# Editing a nanobody against a Vibrio splendidus phage tail protein

Target, a phage tail protein from Vibrio splendidus: MAVITIAGEQLIARKQQAKQPLVIREFVLAYVPNLDPLIPPRRDQSLPTSGQIVFRSAPTRSACVNGNEVVYSLILDNTVGNFQFNWLGLVSEEGVLISANHMVVQS

Starting nanobody, numbered sequentially like the target: QVQLVESGGGLVQPRGSLRLSCAASGFTSSIILVSWYRQAPGKEREMVSTILLPLNSTNYSDSVKGRFTISRDNAKNTVYLHMNSLKPEDTAVYYCNAFVALGSPWGQGTQVTVSS

Here is the predicted structure of the unmutated complex.
């Protein structure tokens, strides 16, 4: 279950007002204990704790997502290790968690 | 924007098989993750299966493990749910959902009915 965060919506609105691109800096994967994938993330959520984060990676191509369709292409190197995760977030270049998704534990 | 259309539902006998399709259109290169959910009448919606596209990582709820398989065809911008060994308790409306950078669009759903 996914949401756009309140901070994300505010950033989108500011970028649209200023006619500036909204750029995704990184994808974040985490393992959050006792997460129910059917309950949406809190809209006021920030990133999970550093101990819960299991993977962070910048997209292999730059992305700008507001007002214009901009492709980001995430080609992950499969050498990044074996880990479990149930949480995914998108973080802007300003460091804002824009959106988050709860999922069944994946590896 | 991304739009999703499910297809492939129908009436099937117990132990039968179906393949559901989730066809994506629009800005499909922005899709990061696709999930299948289902909702039976009078029940809560439940997650069935997920594919995280950048890692090609798949997972399944315990109720469908070993019977269902999620896969993708990038050339067709389509994600499939291959359902085998169907049971009456698999009767539900099946929905696909995509996680994209600025949204989480849903399809309209496709009915699967397994006769009892």
């Amino acid at each position: 279950m996914a949401v756009i965060t309140i901070a994300g919506e505010q950033l989108i609105a500011r970028k649209q007002q200023a006619k500036q691109p909204l750029v995704i800096r990184e994808f974040v994967l985490a393992y959050v204990p006792n997460l129910d994938p059917l309950i949406p993330p809190r809209r006021d959520q920030s990133l999970p704790t550093s101990g819960q984060i299991v993977f962070r990676s910048a997209p292999t191509r730059s992305a700008c997502v507001n007002g214009n369709e901009v492709v980001y292409s995430l080609i992950l190197d499969n050498t990044v290790g074996n880990f479990q995760f149930n949480w995914l977030g998108l973080v802007s270049e300003e460091g804002v968690l824009i959106s988050a998704n709860h999922m069944v534990v994946q590896s | 924007q991304v739009q999703l259309v499910e297809s492939g539902g129908g009436l099937v006998q117990p132990r039968g098989s179906l393949r559901l399709s989730c066809a994506a259109s629009g800005f499909t290169s922005s899709i990061i993750l696709v999930s299948w959910y289902r909702q039976a009448p009078g029940k809560e919606r439940e997650m069935v299966s997920t594919i995280l596209l950048p890692l090609n990582s798949t997972n399944y709820s315990d109720s469908v493990k070993g019977r269902f398989t999620i896969s993708r065809d990038n050339a067709k911008n389509t994600v499939y749910l291959h359902m085998n060994s169907l049971k009456p308790e698999d009767t539900a409306v099946y929905y696909c959902n995509a996680f994209v950078a600025l949204g989480s669009p849903w399809g309209q759903g496709t009915q699967v009915t397994v006769s009892s």

Nothing here was measured: all structures and effects on binding are a model's predictions.

## The binder's CDR1 and CDR2 loops

Q: Step 1 applies Leu55Arg/Ser57Arg to CDR2. The starting design, our baseline, has no reliable pose, so its residues have no assignable contacts. Is the edited version a better binder?

A: No, it is predicted to be poorer. Two long, positively charged side chains leave the pose unresolved, so contacts cannot explain the loss.

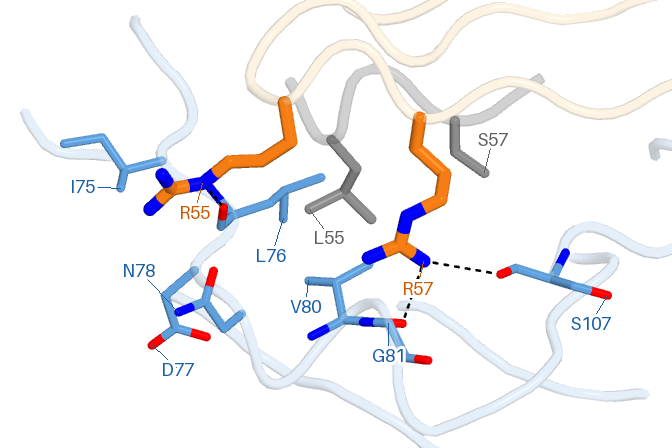
Leu55Arg/Ser57Arg with target Leu76, Asp77, Gly81 and Ser107; old side chains are gray, new ones orange and target residues blue. In every panel, a dashed line is a polar contact in that particular model; the text counts only contacts that most of the models share.

Q: Step 2, Leu55Ser/Asn59Arg, makes one CDR2 position small and polar and another charged. Does binding improve?

A: No, predicted binding declines, and the placement stays uncertain.

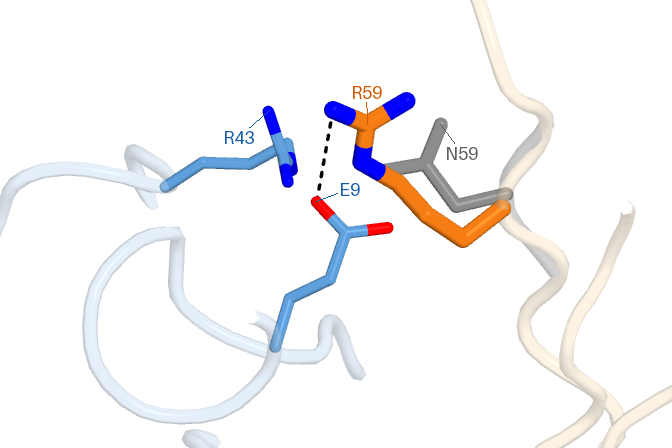
Asn59Arg with target Glu9 and Arg43, the old binder overlaid on the new pose.

Q: Step 3, Phe27Ser/Leu55Val, removes a CDR1 ring and shortens a CDR2 side chain. Is that bad news for binding?

A: Yes, according to the model. Both edits reduce hydrophobic surface, but without a dependable pose neither can be tied to a lost contact.

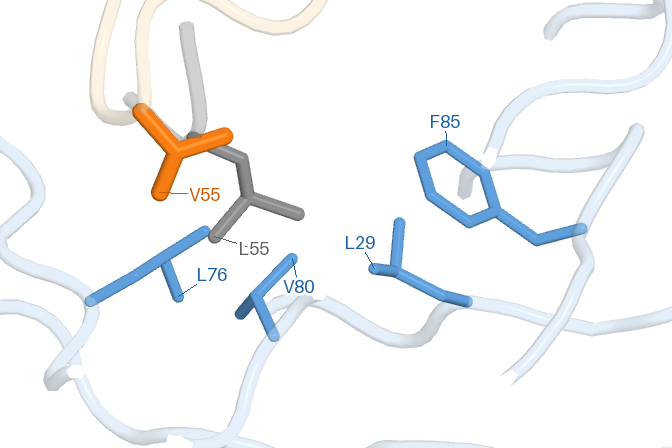
Leu55Val with target Leu29, Leu76, Val80 and Phe85.

## CDR3 alongside the other loops

Q: Step 4, Phe27Trp/Ser104Trp, puts large rings in CDR1 and CDR3. What follows for target engagement?

A: Weaker engagement is predicted. Added aromatic bulk at these positions does not settle the binder on a site.

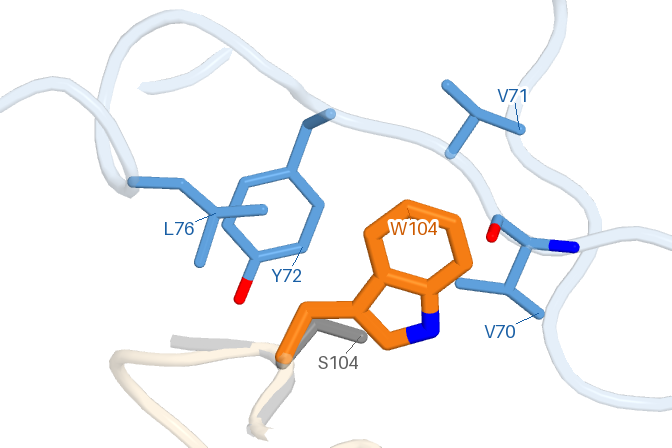
Ser104Trp with target Val70, Val71, Tyr72 and Leu76, the old binder overlaid on the new pose.

Q: Step 5, Leu55Gly/Leu102Phe, strips a side chain from CDR2 and adds a ring to CDR3. Weaker or stronger?

A: Weaker, by prediction. Glycine also frees the backbone, though no trustworthy structure shows whether that matters.

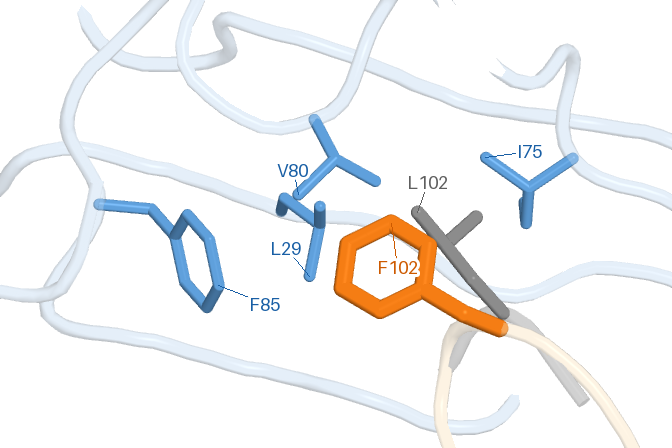
Leu102Phe with target Leu29, Ile75, Val80 and Phe85, the old binder overlaid on the new pose.

Q: Step 6, Asn59Thr/Phe99Leu, keeps a CDR2 position polar and a CDR3 position hydrophobic. Is it likely to harm binding?

A: Yes, harm is predicted even from these mild edits. The pose remains undetermined.

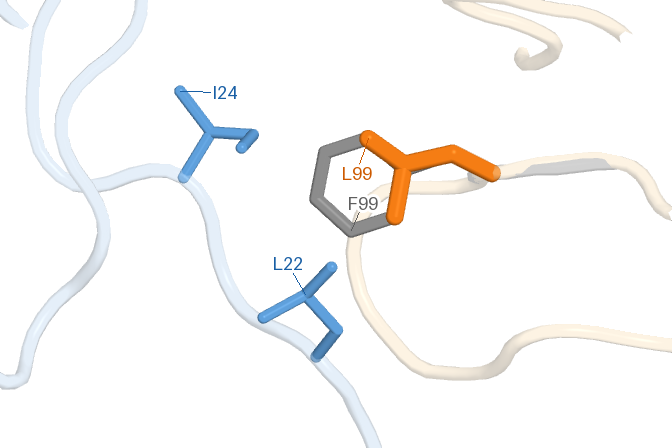
Phe99Leu with target Leu22 and Ile24, the old binder overlaid on the new pose.

Q: Step 7, Ser29Val/Ser57Pro/Leu102Ile, alters all three loops, replacing two hydroxyl side chains with nonpolar ones. Does it make a better binder?

A: No, a poorer one in the model, with no firm interface to say why.

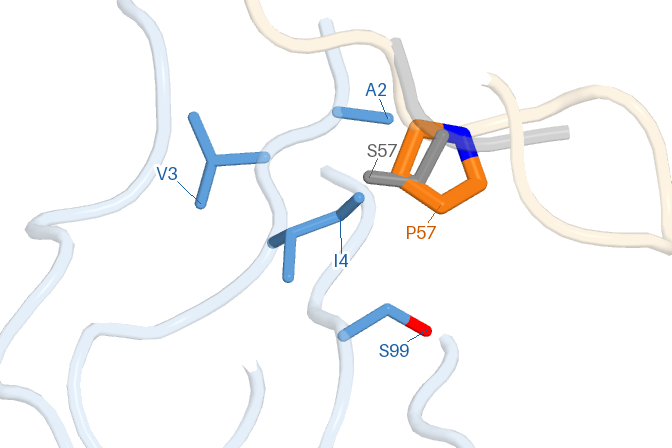
Ser57Pro with target Ala2, Val3, Ile4 and Ser99, the old binder overlaid on the new pose.

## Around binder positions 54 and 55

Q: Step 8, Pro54Thr/Thr58Met, removes CDR2's rigid proline and lengthens a nearby side chain. Has binding improved?

A: No, computed binding falls. Releasing the proline in this combination yields no convincing pose.

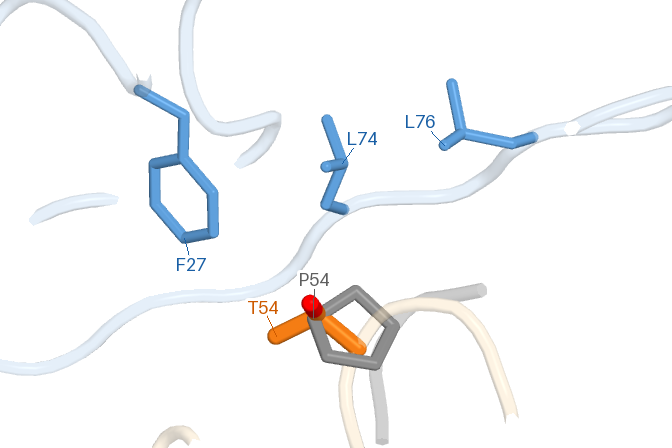
Pro54Thr with target Phe27, Leu74 and Leu76.

Q: Step 9, Phe27Leu/Pro54Ser/Ser57Ile, removes the CDR1 ring and reshapes CDR2. Is this bad news?

A: Yes, binding is expected to suffer. The complex is too uncertain to suggest a cause.

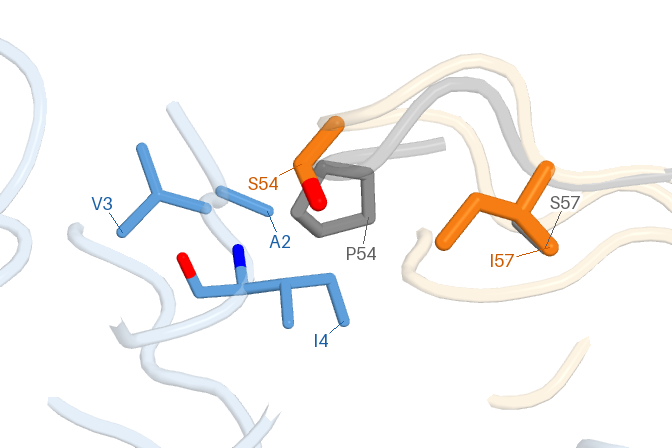
Pro54Ser/Ser57Ile with target Ala2, Val3 and Ile4, the old binder overlaid on the new pose.

Q: Step 10, Leu55Arg/Gly103Arg, adds positive charge to CDR2 and CDR3. What happens to engagement?

A: It is predicted to weaken. As in step 1, a pair of arginines fails to anchor the binder.

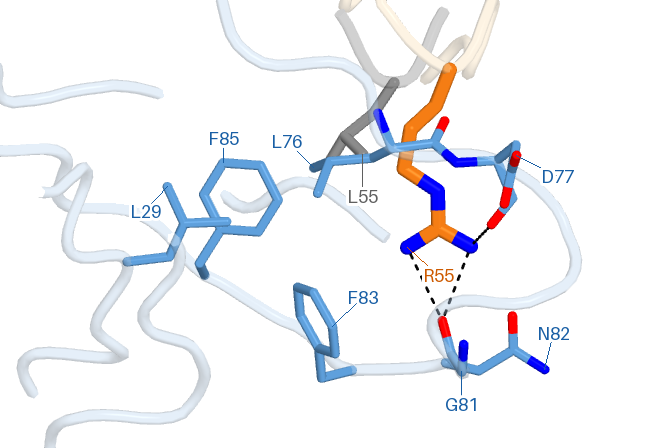
Leu55Arg with target Leu76, Asp77, Gly81 and Phe85.

## Around binder positions 99 and 101

Q: Step 11, Pro54Gly/Phe99Glu, loosens CDR2 and places an acid in CDR3. Weaker or stronger?

A: The model says weaker. Burying a charge can be costly, but no reliable pose tells us whether this one is buried.

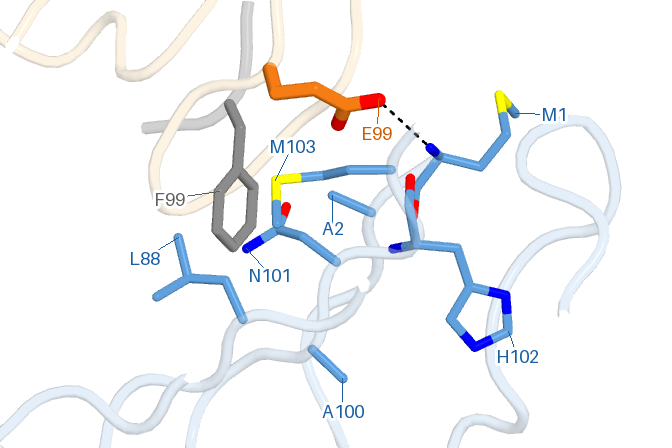
Phe99Glu with target Met1, Asn101, His102 and Met103.

Q: Step 12, Phe99Val/Ala101Ile, gives CDR3 two branched hydrophobic side chains. Is harm likely?

A: Yes, predicted binding drops, again without interpretable contacts.

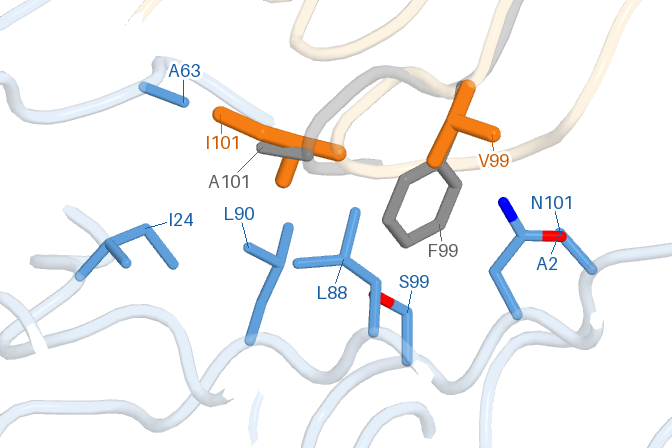
Phe99Val/Ala101Ile with target Leu88, Leu90, Ser99 and Asn101.

Q: Step 13, Ala101Leu/Leu102Pro, enlarges one CDR3 side chain and constrains the backbone beside it. Is the result a better binder?

A: No, it is modelled as poorer. Its position on the target stays unclear, and the starting design remains the baseline.

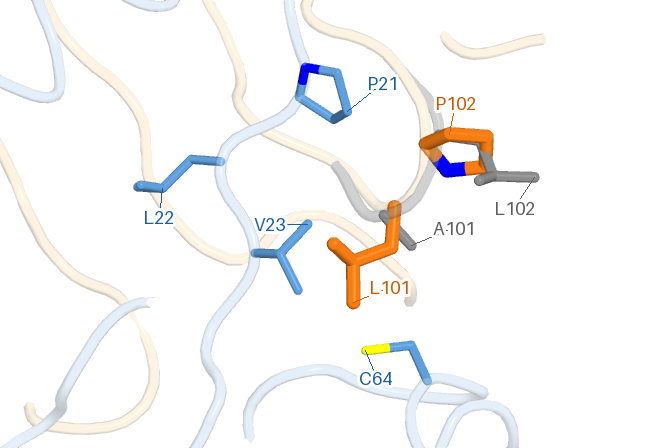
Ala101Leu/Leu102Pro with target Pro21, Leu22, Val23 and Cys64, the old binder overlaid on the new pose.

Q: Step 14, Leu55Arg/Phe99Asn/Ala101Trp, combines a CDR2 arginine with an amide and a large ring in CDR3. The old residues have no assignable contacts. Does binding improve?

A: Yes, predicted binding improves greatly, and this becomes the baseline. A credible pose appears. Binder Trp101 lies against target Phe27, Val71, Tyr72, Ser73 and Leu90, and its backbone hydrogen-bonds to target Ser99. Binder Asn99 bonds to target Asn101 and the His102 backbone, and touches Met103. Binder Arg55 hydrogen-bonds to the backbone of target Leu76, Asp77, Gly81 and Ser107, while resting against the first two.

The ring plausibly anchors CDR3 on a hydrophobic strand surface, while arginine's several donors suit exposed loop carbonyls. No edit is isolated, but Arg55 also appeared in steps 1 and 10, so its value seems to depend on its partners.

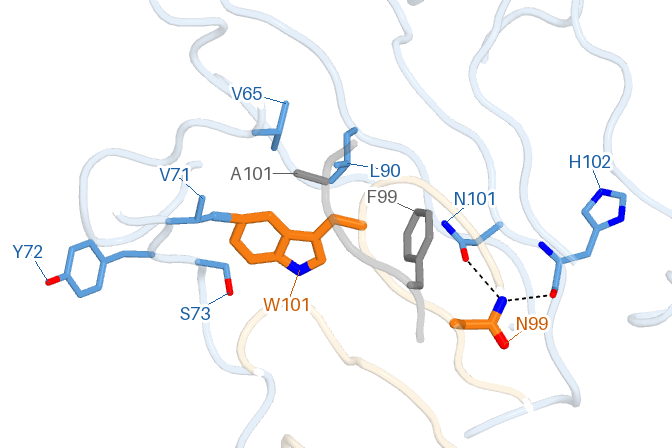
Phe99Asn/Ala101Trp with target Val71, Tyr72, Leu90, Asn101 and His102.

## The target's loops and neighbouring strands

Q: Step 15 is Pro54Ile/Gly103Ser. Binder Pro54 rests on target Leu76, and binder Gly103 grazes target Ala2 and Asn101. Are these edits bad news?

A: No, they are good news for predicted binding and join the baseline. Binder Ile54 contacts both target Leu74 and Leu76 and forms a backbone-to-backbone hydrogen bond with Leu76. Binder Ser103 only brushes target Ala2. Elsewhere, binder Trp101 gains contact with target Leu88 and a backbone bond to target Asn101, while binder Asn99 leaves target Met103.

Isoleucine offers a branched hydrophobic side chain and the backbone NH that proline lacks. That is a plausible source of the gain, although the two edits are not tested apart.

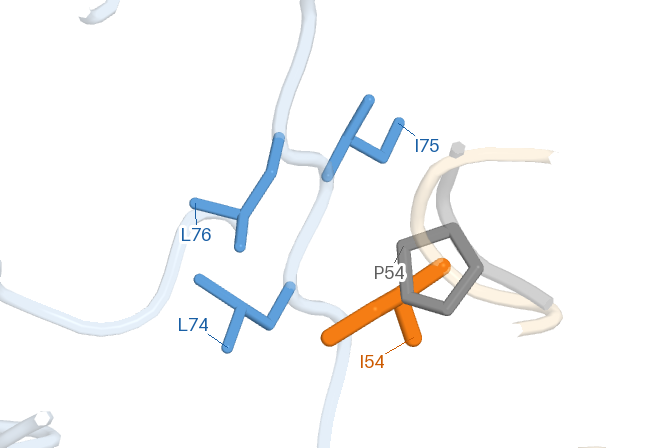
Pro54Ile with target Leu74, Ile75 and Leu76.

Q: Step 16 is Ile54Tyr/Asn99Leu. Binder Ile54 holds target Leu74 and Leu76, and binder Asn99 bonds to target Asn101 and the His102 backbone. What follows for engagement?

A: Far weaker engagement is predicted, so the baseline stands. The pose becomes unreliable again. Leucine cannot make the amide's hydrogen bonds, and tyrosine may be too bulky beside the target's two leucines. Either edit, or both, could be responsible.

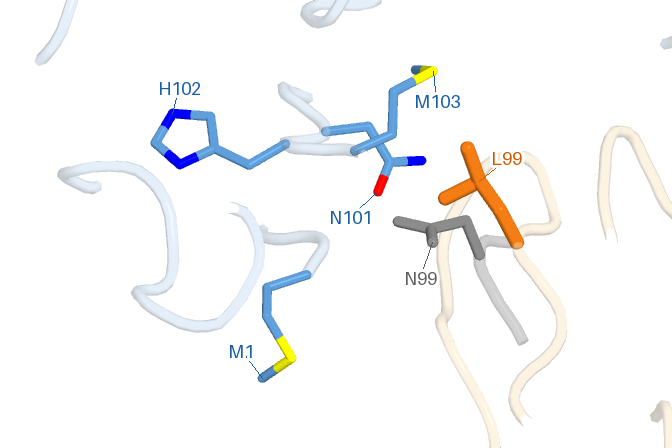
Asn99Leu with target Met1, Asn101, His102 and Met103.

Q: Step 17 is Asn59Ser/Leu102Pro. Binder Asn59 hydrogen-bonds to the backbone of target Val105, and binder Leu102 sits against target Ile4, Glu69 and Val70. Weaker or stronger?

A: Much weaker in the model, and both edits are dropped. The pose shifts. Binder Ser59 only skims target Gln106, and binder Pro102 keeps just target Ile4. Binder Trp101 picks up target Val70, but binder Thr50 loses target Val104 and Gln106, and binder Asn99 loses its bond to target Asn101.

Serine may be too short to bridge the gap, and proline may distort CDR3 beside its anchoring ring. Their shares of the loss cannot be separated.

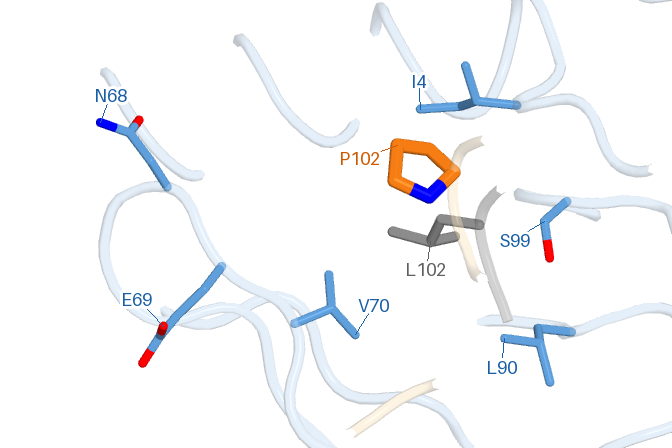
Leu102Pro with target Ile4, Glu69 and Val70.

## The target's aromatic patch and chain end

Q: Step 18 is Ser57Arg/Trp101Tyr. Binder Ser57 lightly touches target Gln106 and Ser107. Binder Trp101 now contacts target Phe27, Tyr72, Leu74, Leu88 and Leu90, with backbone bonds to target Ser99 and Asn101. Is harm likely?

A: No, a benefit is predicted, and this is the new baseline. Binder Arg57 reaches the backbone of target Ser107 with a hydrogen bond. Binder Tyr101 keeps both backbone bonds and the packing, except at target Leu74, whose backbone it hydrogen-bonds to instead.

Tyrosine seems to supply enough ring for the patch, plus a well-placed hydroxyl. Arg57 was part of the loss in step 1, so any help from it probably needs an established pose. Either new bond could contribute.

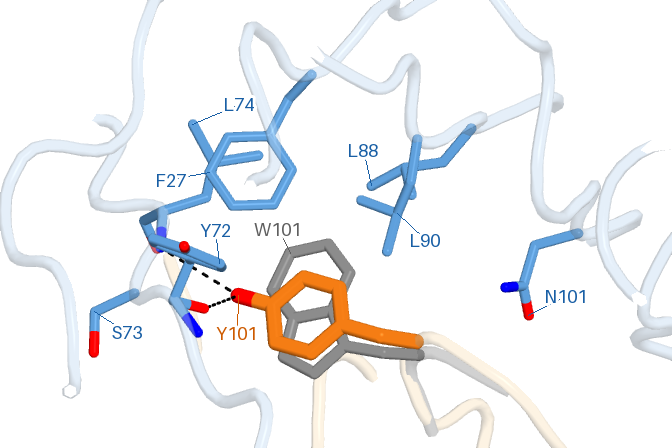
Trp101Tyr with target Phe27, Tyr72, Leu74, Leu88 and Leu90.

Q: Step 19 is Arg55Leu/Tyr101Leu. Binder Arg55 rests on target Leu76 and bonds to the backbone of Leu76, Gly81 and Ser107. Binder Tyr101 has the contacts just described. Is this a better binder?

A: No, it is predicted to be far poorer, and the baseline is unchanged. Binder Leu55 packs against target Leu76, Val80 and Phe85 but makes none of arginine's bonds. Binder Leu101 touches target Val70, Tyr72 and Leu90 and keeps the bond to Ser99, but loses target Phe27, Leu74, Leu88 and Asn101.

The changes spread: binder Ile54 loses its backbone bond, binder Leu33 leaves target Gln106, and binder Asn99 trades target Asn101 for Met1. The new hydrophobic contacts apparently cannot replace the ring and the hydrogen bonds together.

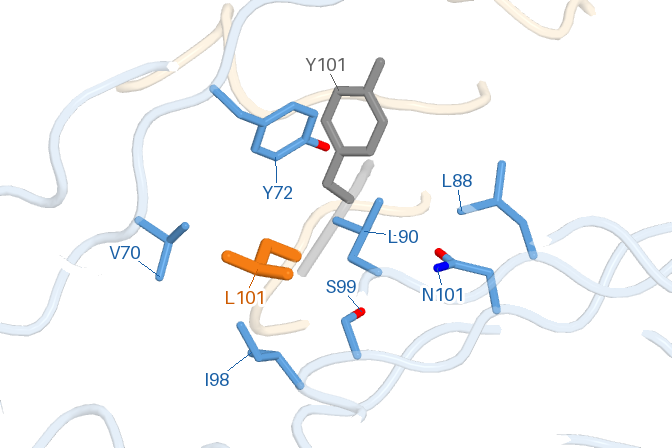
Tyr101Leu with target Val70, Tyr72, Leu88, Leu90 and Ser99.

## The whole interface

The best design comes from step 18 and carries Pro54Ile/Leu55Arg/Ser57Arg/Phe99Asn/Ala101Tyr/Gly103Ser. It has a confidently modelled interface and is predicted to bind far better than the start.

Final nanobody: QVQLVESGGGLVQPRGSLRLSCAASGFTSSIILVSWYRQAPGKEREMVSTILLIRNRTNYSDSVKGRFTISRDNAKNTVYLHMNSLKPEDTAVYYCNANVYLSSPWGQGTQVTVSS

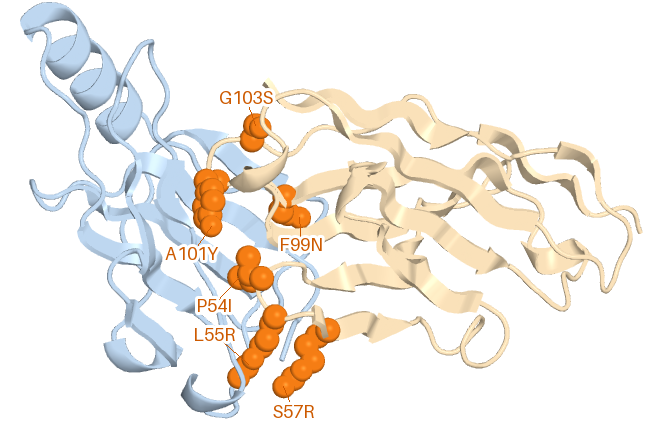
The final complex, with the target pale blue, the binder pale orange and side chains that differ from the start as orange spheres.

Edits always came in groups, so preferences at single positions are inferences. In CDR3, the predictions favor an aromatic at binder position 101, tyrosine in the best design, covering target Phe27, Tyr72, Leu88 and Leu90. They favor asparagine at binder position 99 for bonding to target Asn101 and His102, and leucine at 102 against target Ile4.

In CDR2, they favor isoleucine at binder position 54, against target Leu74 and Leu76 with its backbone free to pair. Arginines at 55 and 57 suit the target's exposed backbone at Leu76, Gly81 and Ser107, while asparagine at 59 bonds to target Gln106 in the final model. Unedited binder residues add support, including Leu33, Thr50 and Leu52 around target Gln106, and framework Tyr37 and Trp106 against target Leu38.

The predictions argue against combinations that put aliphatic side chains at binder positions 55, 99 or 101, tyrosine at 54, serine at 59 or proline at 102. Added charge or bulk alone does not appear sufficient: the models favor an aromatic anchor with hydrogen bonds placed around it.